Student: The target is a Clp R domain-containing protein from Actinomycetota, possibly just one domain of it.

Target sequence: MFERFTEGARQVVVLAQDEARKLCHHYIGTEHLLLGLLVEGRGPAAQVLDERGLRAADLRRRILLIVGGEGLDPEALATLGIDLDEVRRATESAFGPGALDSTGRKPPTGHIPFTPRAKKVLELSLREAQRLQHGSIGTGHILLGLIREGKGVAAKVLADVGCDLDGLRDDITRMIEPTTE

Starting minibinder: QPSSYNKRWNEQLISLLLELLTKVAKAIAADDDDDDDADDELWDEAFDLFDEAWEEFDRFMNQ

Computed backbone of the complex, before any changes:
């Protein structure tokens, strides 16, 4: 019987919320949980994802292409390596002063809810820990929950980069399974 | 609208959510009830309680 989420797994959820705010999204989706796994950077999920060459900056760009951001938030653009002041200068040089002023939006500052699919990922994380008879819910179980949910934006991003989800599931399961000898 | 976000309170609320989800999972396992629809309602109720608690906290912090 598991007892609690590990500190790393809790940090993944905290970081997922932070990533959603930085992208100016008003919800926490499966894509933000995926980013949280990469940004947390220390647990078994991050190790398996890093071995496959997945990078948080690239995934942020792909997420924005799929779901978009609300306006031109300077912090989100800086996270993607885009200098808003330079874009503003070039655009205003070509089209006149004020050409970008109507596009800025601020990150959400209050409660942002989980999407139904992100809620399912957290539920499935617990079910995966139960299935494996593990004593805690770690970052690896969150990744297993993400794979098992299978239909959210996180799954789409992983498919778009050519990630073999069955192989990813096998790799993370091997990493978090105790060795039976 | 307040612009600042209290990181420590946010982390505490997330920890509370994760503890609630853990208690739901333990209660389902201990009850040995095979009603999957009732289990799904318990999961939904935990998230509803979390969302309500967070909205109450936001109202309190933004007074």
């Amino acid at each position: 019987m598991f007892e609690r989420f590990t500190e790393g797994a809790r940090q993944v959820v905290v970081l997922a919320q932070d990533e959603a705010r930085k992208l100016c999204h008003h919800y926490i989706g499966t894509e933000h949980l995926l980013l949280g796994l990469l940004v947390e950077g220390r647990g078994p999920a991050a190790q398996v994802l890093d071995e496959r060459g997945l990078r948080a900056a690239d995934l942020r760009r792909r997420i924005l292409l799929i779901v978009g951001g609300e306006g031109l938030d300077p912090e989100a653009l800086a996270t993607l390596g885009i200098d808003l002041d330079e874009v503003r200068r070039a655009t205003e040089s070509a089209f006149g002063p004020g050409a970008l002023d109507s596009t800025g939006r601020k990150p959400p500052t209050g409660h942002i809810p989980f999407t139904p699919r992100a809620k399912k990922v957290l539920e499935l994380s617990l079910r995966e820990a139960q299935r494996l008879q593990h004593g805690s819910i770690g970052t690896g179980h969150i990744l297993l929950g993400l794979i098992r949910e299978g239909k959210g934006v996180a799954a789409k991003v992983l498919a778009d980069v050519g990630c073999d989800l069955d192989g990813l599931r096998d790799d993370i399961t091997r990493m978090i399974e105790p060795t039976t000898e | 609208q307040p612009s600042s976000y209290n990181k420590r309170w946010n982390e505490q609320l997330i920890s509370l959510l994760l503890e609630l989800l853990t208690k739901v999972a333990k209660a389902i396992a201990a009850d040995d009830d095979d009603d999957d629809d009732a289990d799904d309602e318990l999961w939904d109720e935990a998230f509803d309680l979390f969302d309500e608690a967070w909205e109450e906290f936001d109202r309190f912090m933004n007074q």

Tutor: Every structure and outcome we discuss is a computational prediction, not a measurement.

Student: The first trial changes the binder's Asn10 to His, Glu11 to Trp and Thr22 to Arg. What happens?

Tutor: These first-helix residues originally meet the target's Gln17, Val14 and Phe2, respectively, Asn10 through a hydrogen bond. The result is a large predicted loss. The variant cannot be placed reliably, so its contacts are unknown, though a long, charged arginine may fit poorly beside that phenylalanine.

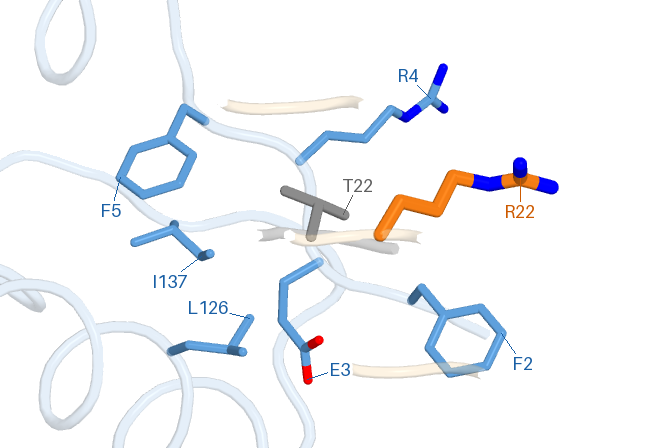
Binder Thr22 to Arg near target Phe2 and Phe5, with the old side chain gray, the new one orange and target residues blue. Throughout, dashed lines are the polar contacts of just the one model drawn; the text follows the consensus of the predictions, so the two can differ.

Student: What about Leu21 to Tyr, Phe47 to Leu and Asp58 to Thr?

Tutor: Leu21 and Phe47 share the target's Leu122, Phe47 also touches its Lys119, and Asp58 hydrogen-bonds to its His111 backbone. Binding is predicted to be much weaker. No dependable pose emerges; resizing both side chains around one target leucine may spoil their fit.

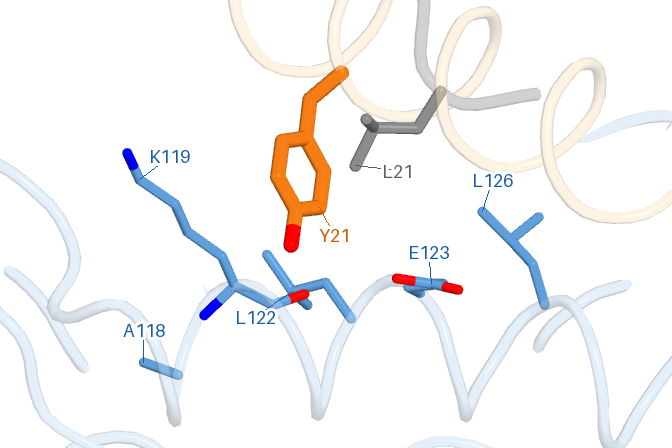
Binder Leu21 to Tyr near target Leu122 and Leu126.

Student: And Pro2 to Phe, Phe47 to Gln and Glu55 to Lys?

Tutor: Pro2 has no lasting contact, Phe47 covers the target's Lys119 and Leu122, and Glu55 leans on its His111. This is predicted to impair binding severely. The arrangement is uncertain, but polar glutamine probably replaces the ring's hydrophobic surface poorly.

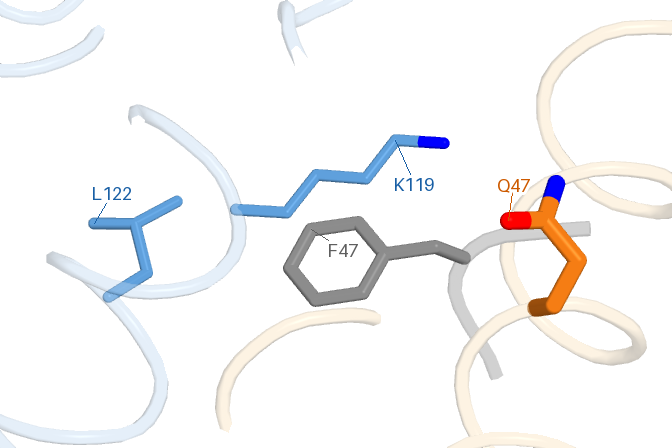
Binder Phe47 to Gln near target Lys119 and Leu122.

Student: Next come Glu11 to Met, Leu17 to Pro and Phe47 to Trp.

Tutor: Glu11 rests on the target's Val14, Leu17 on its Phe114, and Phe47 on its Lys119 and Leu122. We get a predicted loss, with no trustworthy pose. Proline is a suspect because it disrupts helical hydrogen bonding.

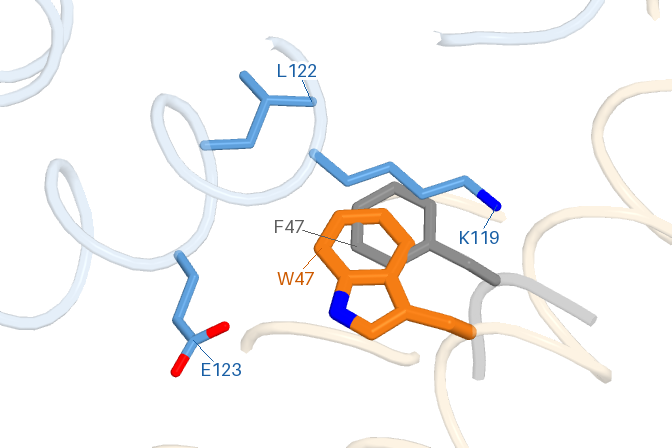
Binder Phe47 to Trp near target Lys119, Leu122 and Glu123.

Student: How about Thr22 to Gln, Ala25 to His and Trp54 to Gln?

Tutor: Thr22 and Ala25 flank the target's Phe2. Ala25 also meets its Leu126 and, through a backbone hydrogen bond, Gln130; Trp54 touches its Gln17 and His111. The predicted loss is large and the placement unresolved. Histidine may crowd alanine's space, while glutamine lacks tryptophan's broad face.

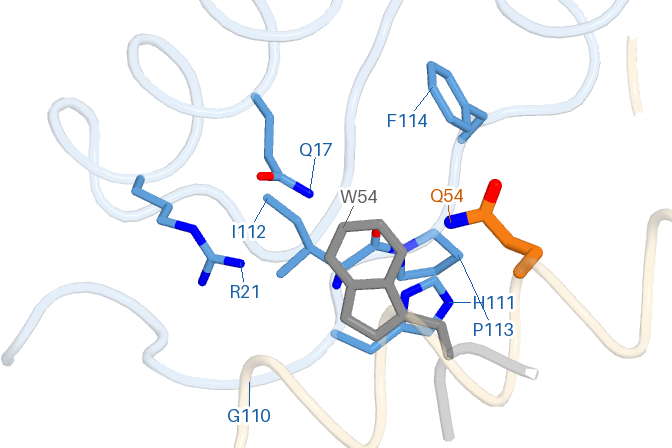
Binder Trp54 to Gln near target Gln17 and His111.

Student: What of Ser3 to Gln, Trp43 to Gln and Phe47 to Trp?

Tutor: Ser3 has no regular partner. Trp43 lies across the target's Glu123 and Leu126, and Phe47 across its Lys119 and Leu122. The variant is predicted to bind far more weakly. It finds no convincing position, perhaps because the aromatic cover at binder position 43 is gone.

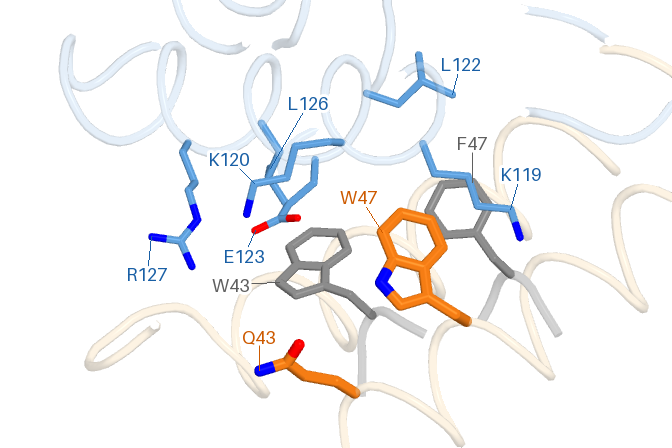
Binder Phe47 to Trp and Trp43 to Gln near target Leu122, Glu123 and Leu126.

Student: Now Glu11 to Asp, Leu21 to Ile and Asp51 to Tyr?

Tutor: The originals touch the target's Val14, Leu122 and His111, respectively, Asp51 by a hydrogen bond. A large predicted loss follows, without a reliable structure. Bulky tyrosine might break that bond, or isoleucine's branching might alter the packing.

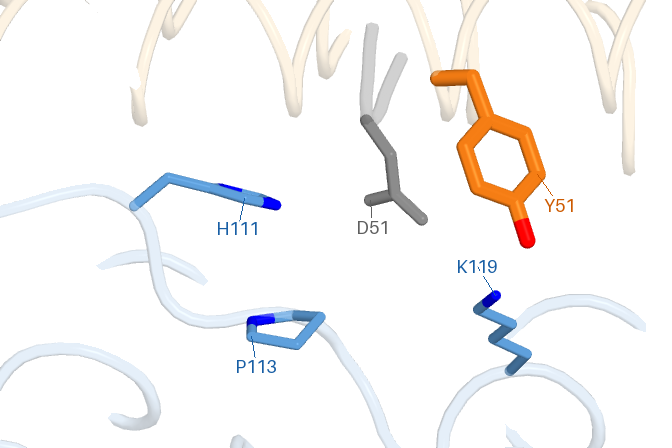
Binder Asp51 to Tyr near target His111 and Pro113.

Student: Then Glu11 to Arg, Lys26 to Met and Glu55 to Ser?

Tutor: These start against the target's Val14, Phe2 and His111, in that order. The edits are predicted to impair binding greatly. The pose is unclear, and the old contacts don't explain so large an effect.

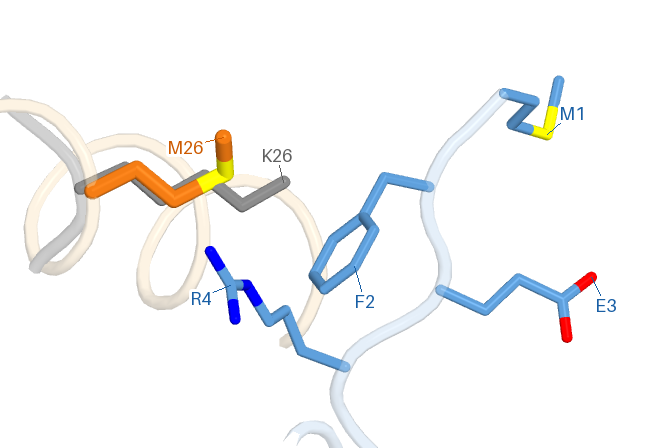
Binder Lys26 to Met near target Phe2 and Glu3.

Student: Suppose we take Phe50 to Tyr, Asp51 to His and Trp54 to His.

Tutor: All three contact the target's His111, and Trp54 also reaches its Gln17. Predicted binding falls sharply, and no pose is credible. Changing the hydrogen-bonding aspartate while shrinking the tryptophan may loosen the hold on that loop.

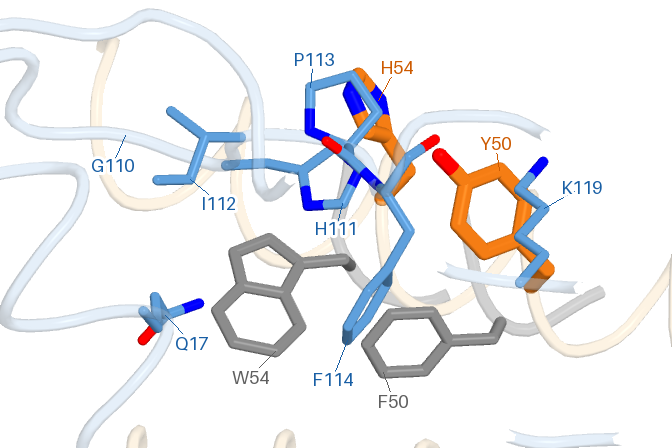
Binder Trp54 to His and Phe50 to Tyr near target His111 and Phe114.

Student: What about Glu11 to His, Ile14 to Trp and Phe47 to Trp?

Tutor: Glu11 and Ile14 share the target's Val14, Ile14 adds its Val13, and Phe47 meets its Lys119 and Leu122. This is predicted to bind more weakly. The geometry is unsettled, but tryptophan may be too bulky against the two valines.

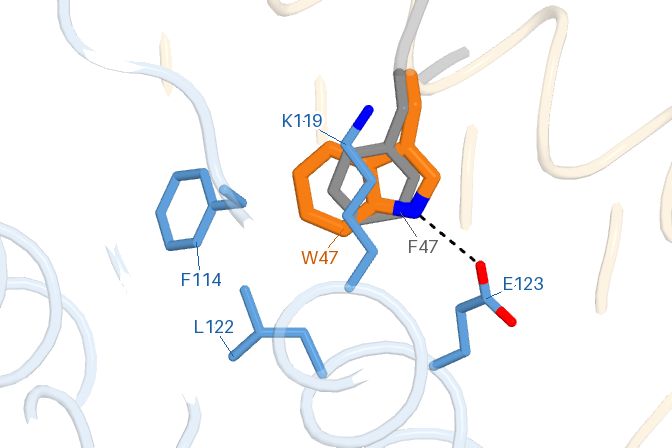
Binder Phe47 to Trp near target Phe114, Lys119 and Leu122.

Student: And Asp40 to Met, Phe50 to Ile and Glu55 to His?

Tutor: Asp40 sits near the target's similarly charged Glu123, while the other two touch its His111. It is a large predicted loss, with no secure placement. Any relief of repulsion may be outweighed by removing the ring at binder position 50.

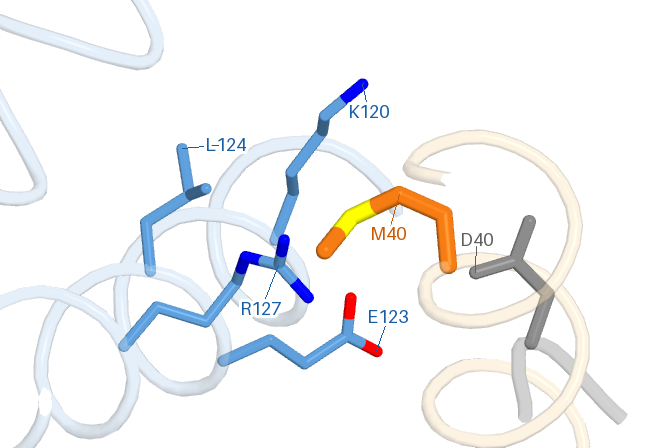
Binder Asp40 to Met near target Lys120, Glu123 and Arg127.

Student: Next are Glu19 to Asp, Trp43 to Tyr and Phe47 to Trp.

Tutor: Glu19 has no lasting contact, Trp43 covers the target's Glu123 and Leu126, and Phe47 its Lys119 and Leu122. The variant is predicted to bind more tightly, so all three edits enter the running best.

Tyr43 and Trp47 keep those partners, and Trp47 adds packing with the target's Phe114 and a hydrogen bond to its Glu123. Binder Asp19 and Ser15 engage the target's Arg10, and binder Asp39 pairs with its Arg127, although binder Asp44 approaches the negative Glu123. Tryptophan's larger ring and NH donor plausibly suit this mixed surface. Its earlier appearances in weaker variants suggest that the accompanying edits matter.

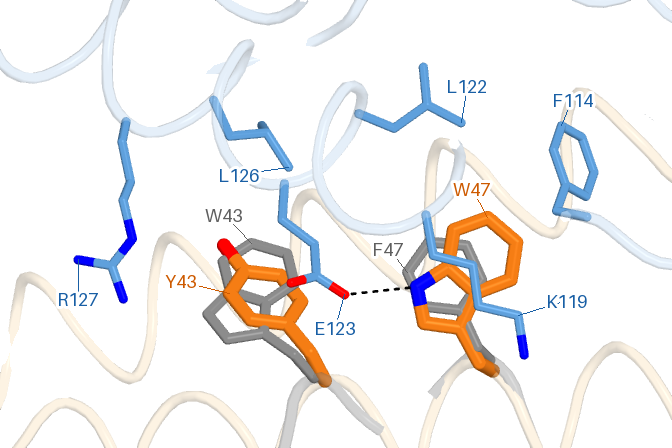
Binder Phe47 to Trp and Trp43 to Tyr near target Phe114, Glu123 and Leu126.

Student: From there, Asp39 to Glu, Tyr43 to Arg and Trp54 to Arg?

Tutor: Asp39 pairs with the target's Arg127, Tyr43 covers its Glu123 and Leu126, and Trp54 meets its Gln17 and His111. Against the running best, the predicted loss is large. The pose is doubtful; flexible, charged arginines probably cannot replace the two rings.

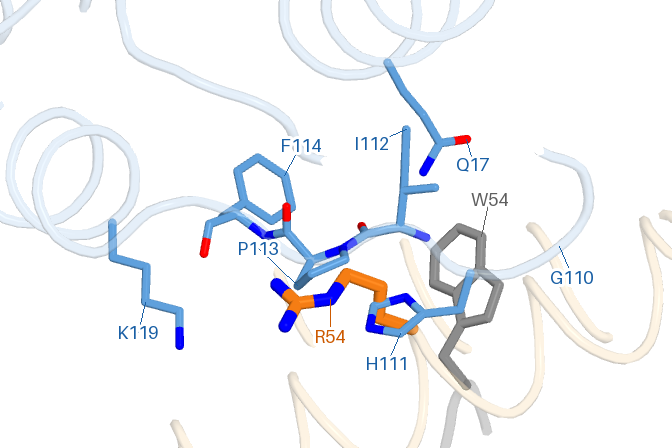
Binder Trp54 to Arg near target Gln17, Gly110 and His111.

Student: How about Glu11 to Ala, Ser15 to Ile and Thr22 to Ser?

Tutor: Glu11 touches the target's Val14, Ser15 hydrogen-bonds to its Arg10, and Thr22 only grazes its Phe5 and nearby residues. Much weaker binding is predicted, with no dependable arrangement. Losing the serine hydroxyl at binder position 15 may contribute.

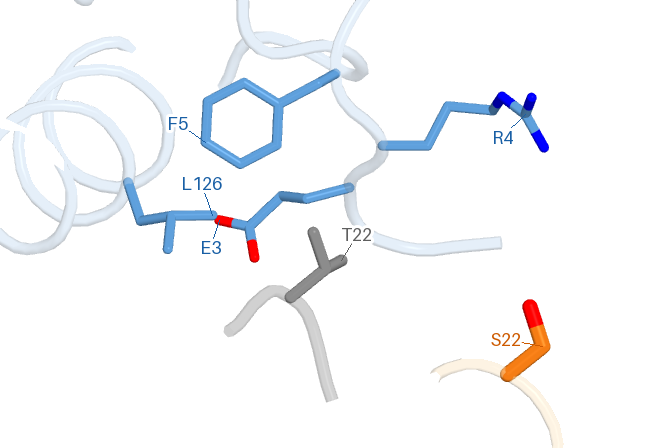
Binder Thr22 to Ser near target Arg4, Phe5 and Leu126.

Student: What about Asn10 to Arg, Thr22 to Val and Asp40 to Gln?

Tutor: Asn10 hydrogen-bonds to the target's Gln17, and Thr22 makes only glancing contacts. Asp40 pairs with the target's Lys120 but lies near its Glu123. Together the edits are predicted to improve binding, and they join the running best.

Binder Arg10 keeps the hydrogen bond and adds a salt bridge to the target's Asp18. Val22 nestles against the target's Phe2 and Phe5, and Gln40 hydrogen-bonds to its Lys120 and Glu123, though binder Asp39 loses its salt bridge. Valine likely offers threonine's shape with better hydrophobic contact, while neutral glutamine can partner either charge. Their separate contributions are unknown.

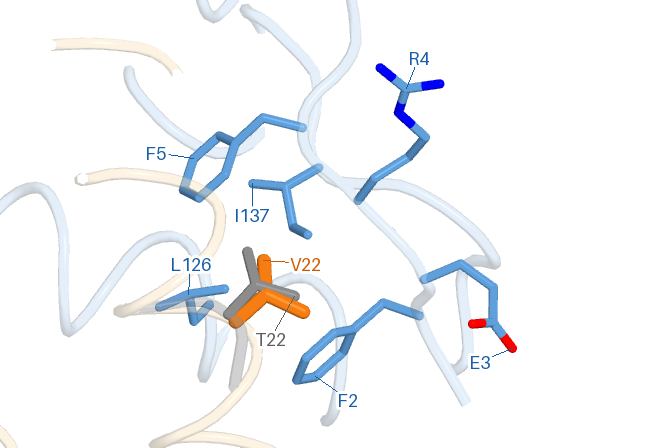
Binder Thr22 to Val near target Phe2 and Phe5.

Student: Now Leu17 to Trp, Leu21 to Glu and Phe50 to Glu?

Tutor: Leu17 and Phe50 both lean on the target's Phe114, while Leu21 brushes its Leu122 and Leu126. This brings a large predicted loss and no reliable pose. Burying two negative charges against hydrophobic residues is probably costly.

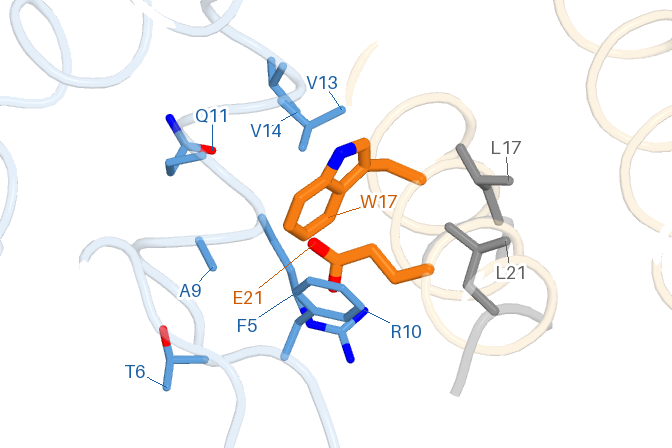
Binder Leu17 to Trp and Leu21 to Glu, with target Phe5, Arg10 and Val13.

Student: And Glu11 to Asp, Asp32 to Glu and Phe50 to Tyr?

Tutor: Glu11 touches the target's Val14, Phe50 its Phe114, and Asp32 nothing consistently. The outcome is a predicted gain, and the running best takes all three.

Asp11 keeps its partner, Glu32 stays free, and Tyr50 spans the target's His111 and Phe114. Binder Leu21, Val22 and Asp39 pick up the target's Leu122, Arg4 and Arg127, respectively. Meanwhile, binder Arg10 loses both polar links, and Trp54 leaves the target's Gln17. Tyrosine may suit a partly polar site, but Tyr50 and Asp11 each appeared in a weaker variant, so neither guarantees a gain.

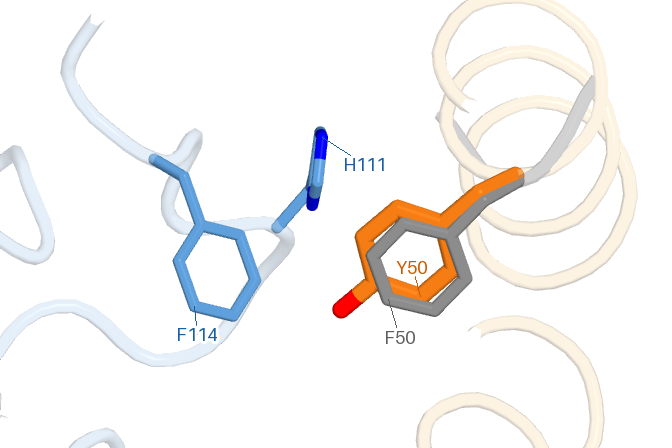
Binder Phe50 to Tyr near target His111 and Phe114.

Student: What about Ile14 to Thr, Asp31 to Ile and Glu52 to Arg?

Tutor: Only Ile14 has steady partners: the target's Val13, Val14 and Gln17. The variant is predicted to bind far more weakly. Thr14 keeps just the valines, and the other two still have no steady contacts. Binder Ala25 gains a backbone hydrogen bond to the target's Gln130, but Leu17, Leu21 and Trp54 lose the target's Phe114, Leu122 and Gly110, respectively. Smaller, polar threonine may loosen the packing across the interface.

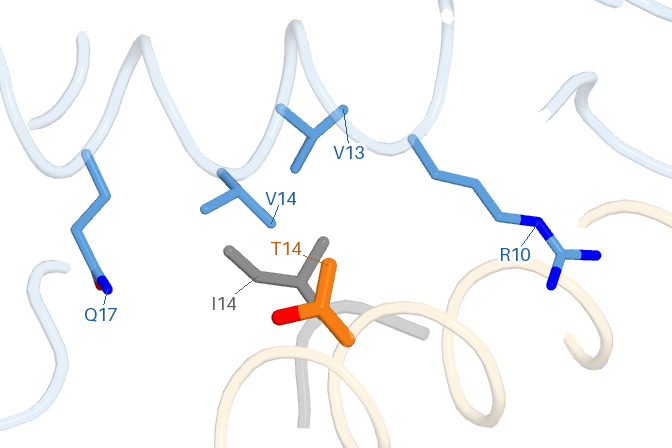
Binder Ile14 to Thr near target Val13, Val14 and Gln17.

Student: Which design is best overall?

Tutor: The running best from the seventeenth trial, which has a confidently modelled interface and is predicted to bind far more tightly than the start.

Final sequence: QPSSYNKRWRDQLISLLLDLLVKVAKAIAADEDDDDDADQELYDEAWDLYDEAWEEFDRFMNQ

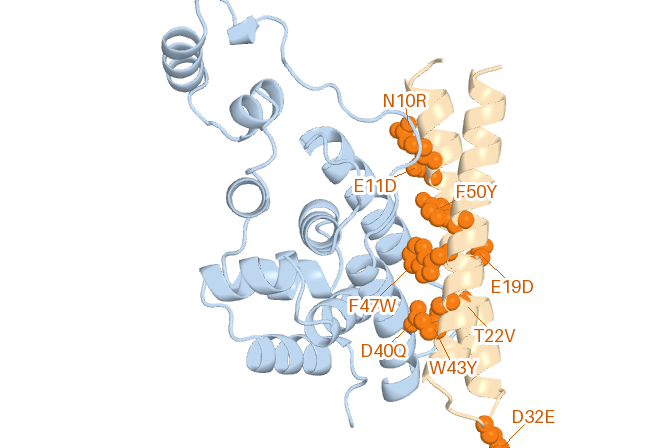
The final complex, with the target pale blue, the binder pale orange and side chains differing from the start as orange spheres.

Student: So what does this target want from a binder?

Tutor: Edits came in groups, so individual preferences are inferences. On the binder's first helix, the predictions favor aliphatic Ile14, Leu17, Leu18 and Leu21 against the target's Val13, Val14, Phe114, Phe5 and Leu122, with compact Val22 and Ala25 beside its Phe2.

On the second helix, they favor aromatic rings with hydrogen-bonding groups: Tyr43 over the target's Leu126, Trp47 reaching its Phe114, Leu122 and Glu123, and Tyr50 and Trp54 around its His111. Binder Asp51 and Asp58 hydrogen-bond to that histidine, and neutral Gln40 links the target's Lys120 and Glu123. At the edges, binder Lys7, Lys26 and Asp39 offer opposite charges to the target's Asp18, Glu3 and Arg127.

The predictions argue against proline within a helix, extra bulk at binder positions 14, 21, 22 and 25, charges in the hydrophobic center, and giving up the second helix's aromatic rings.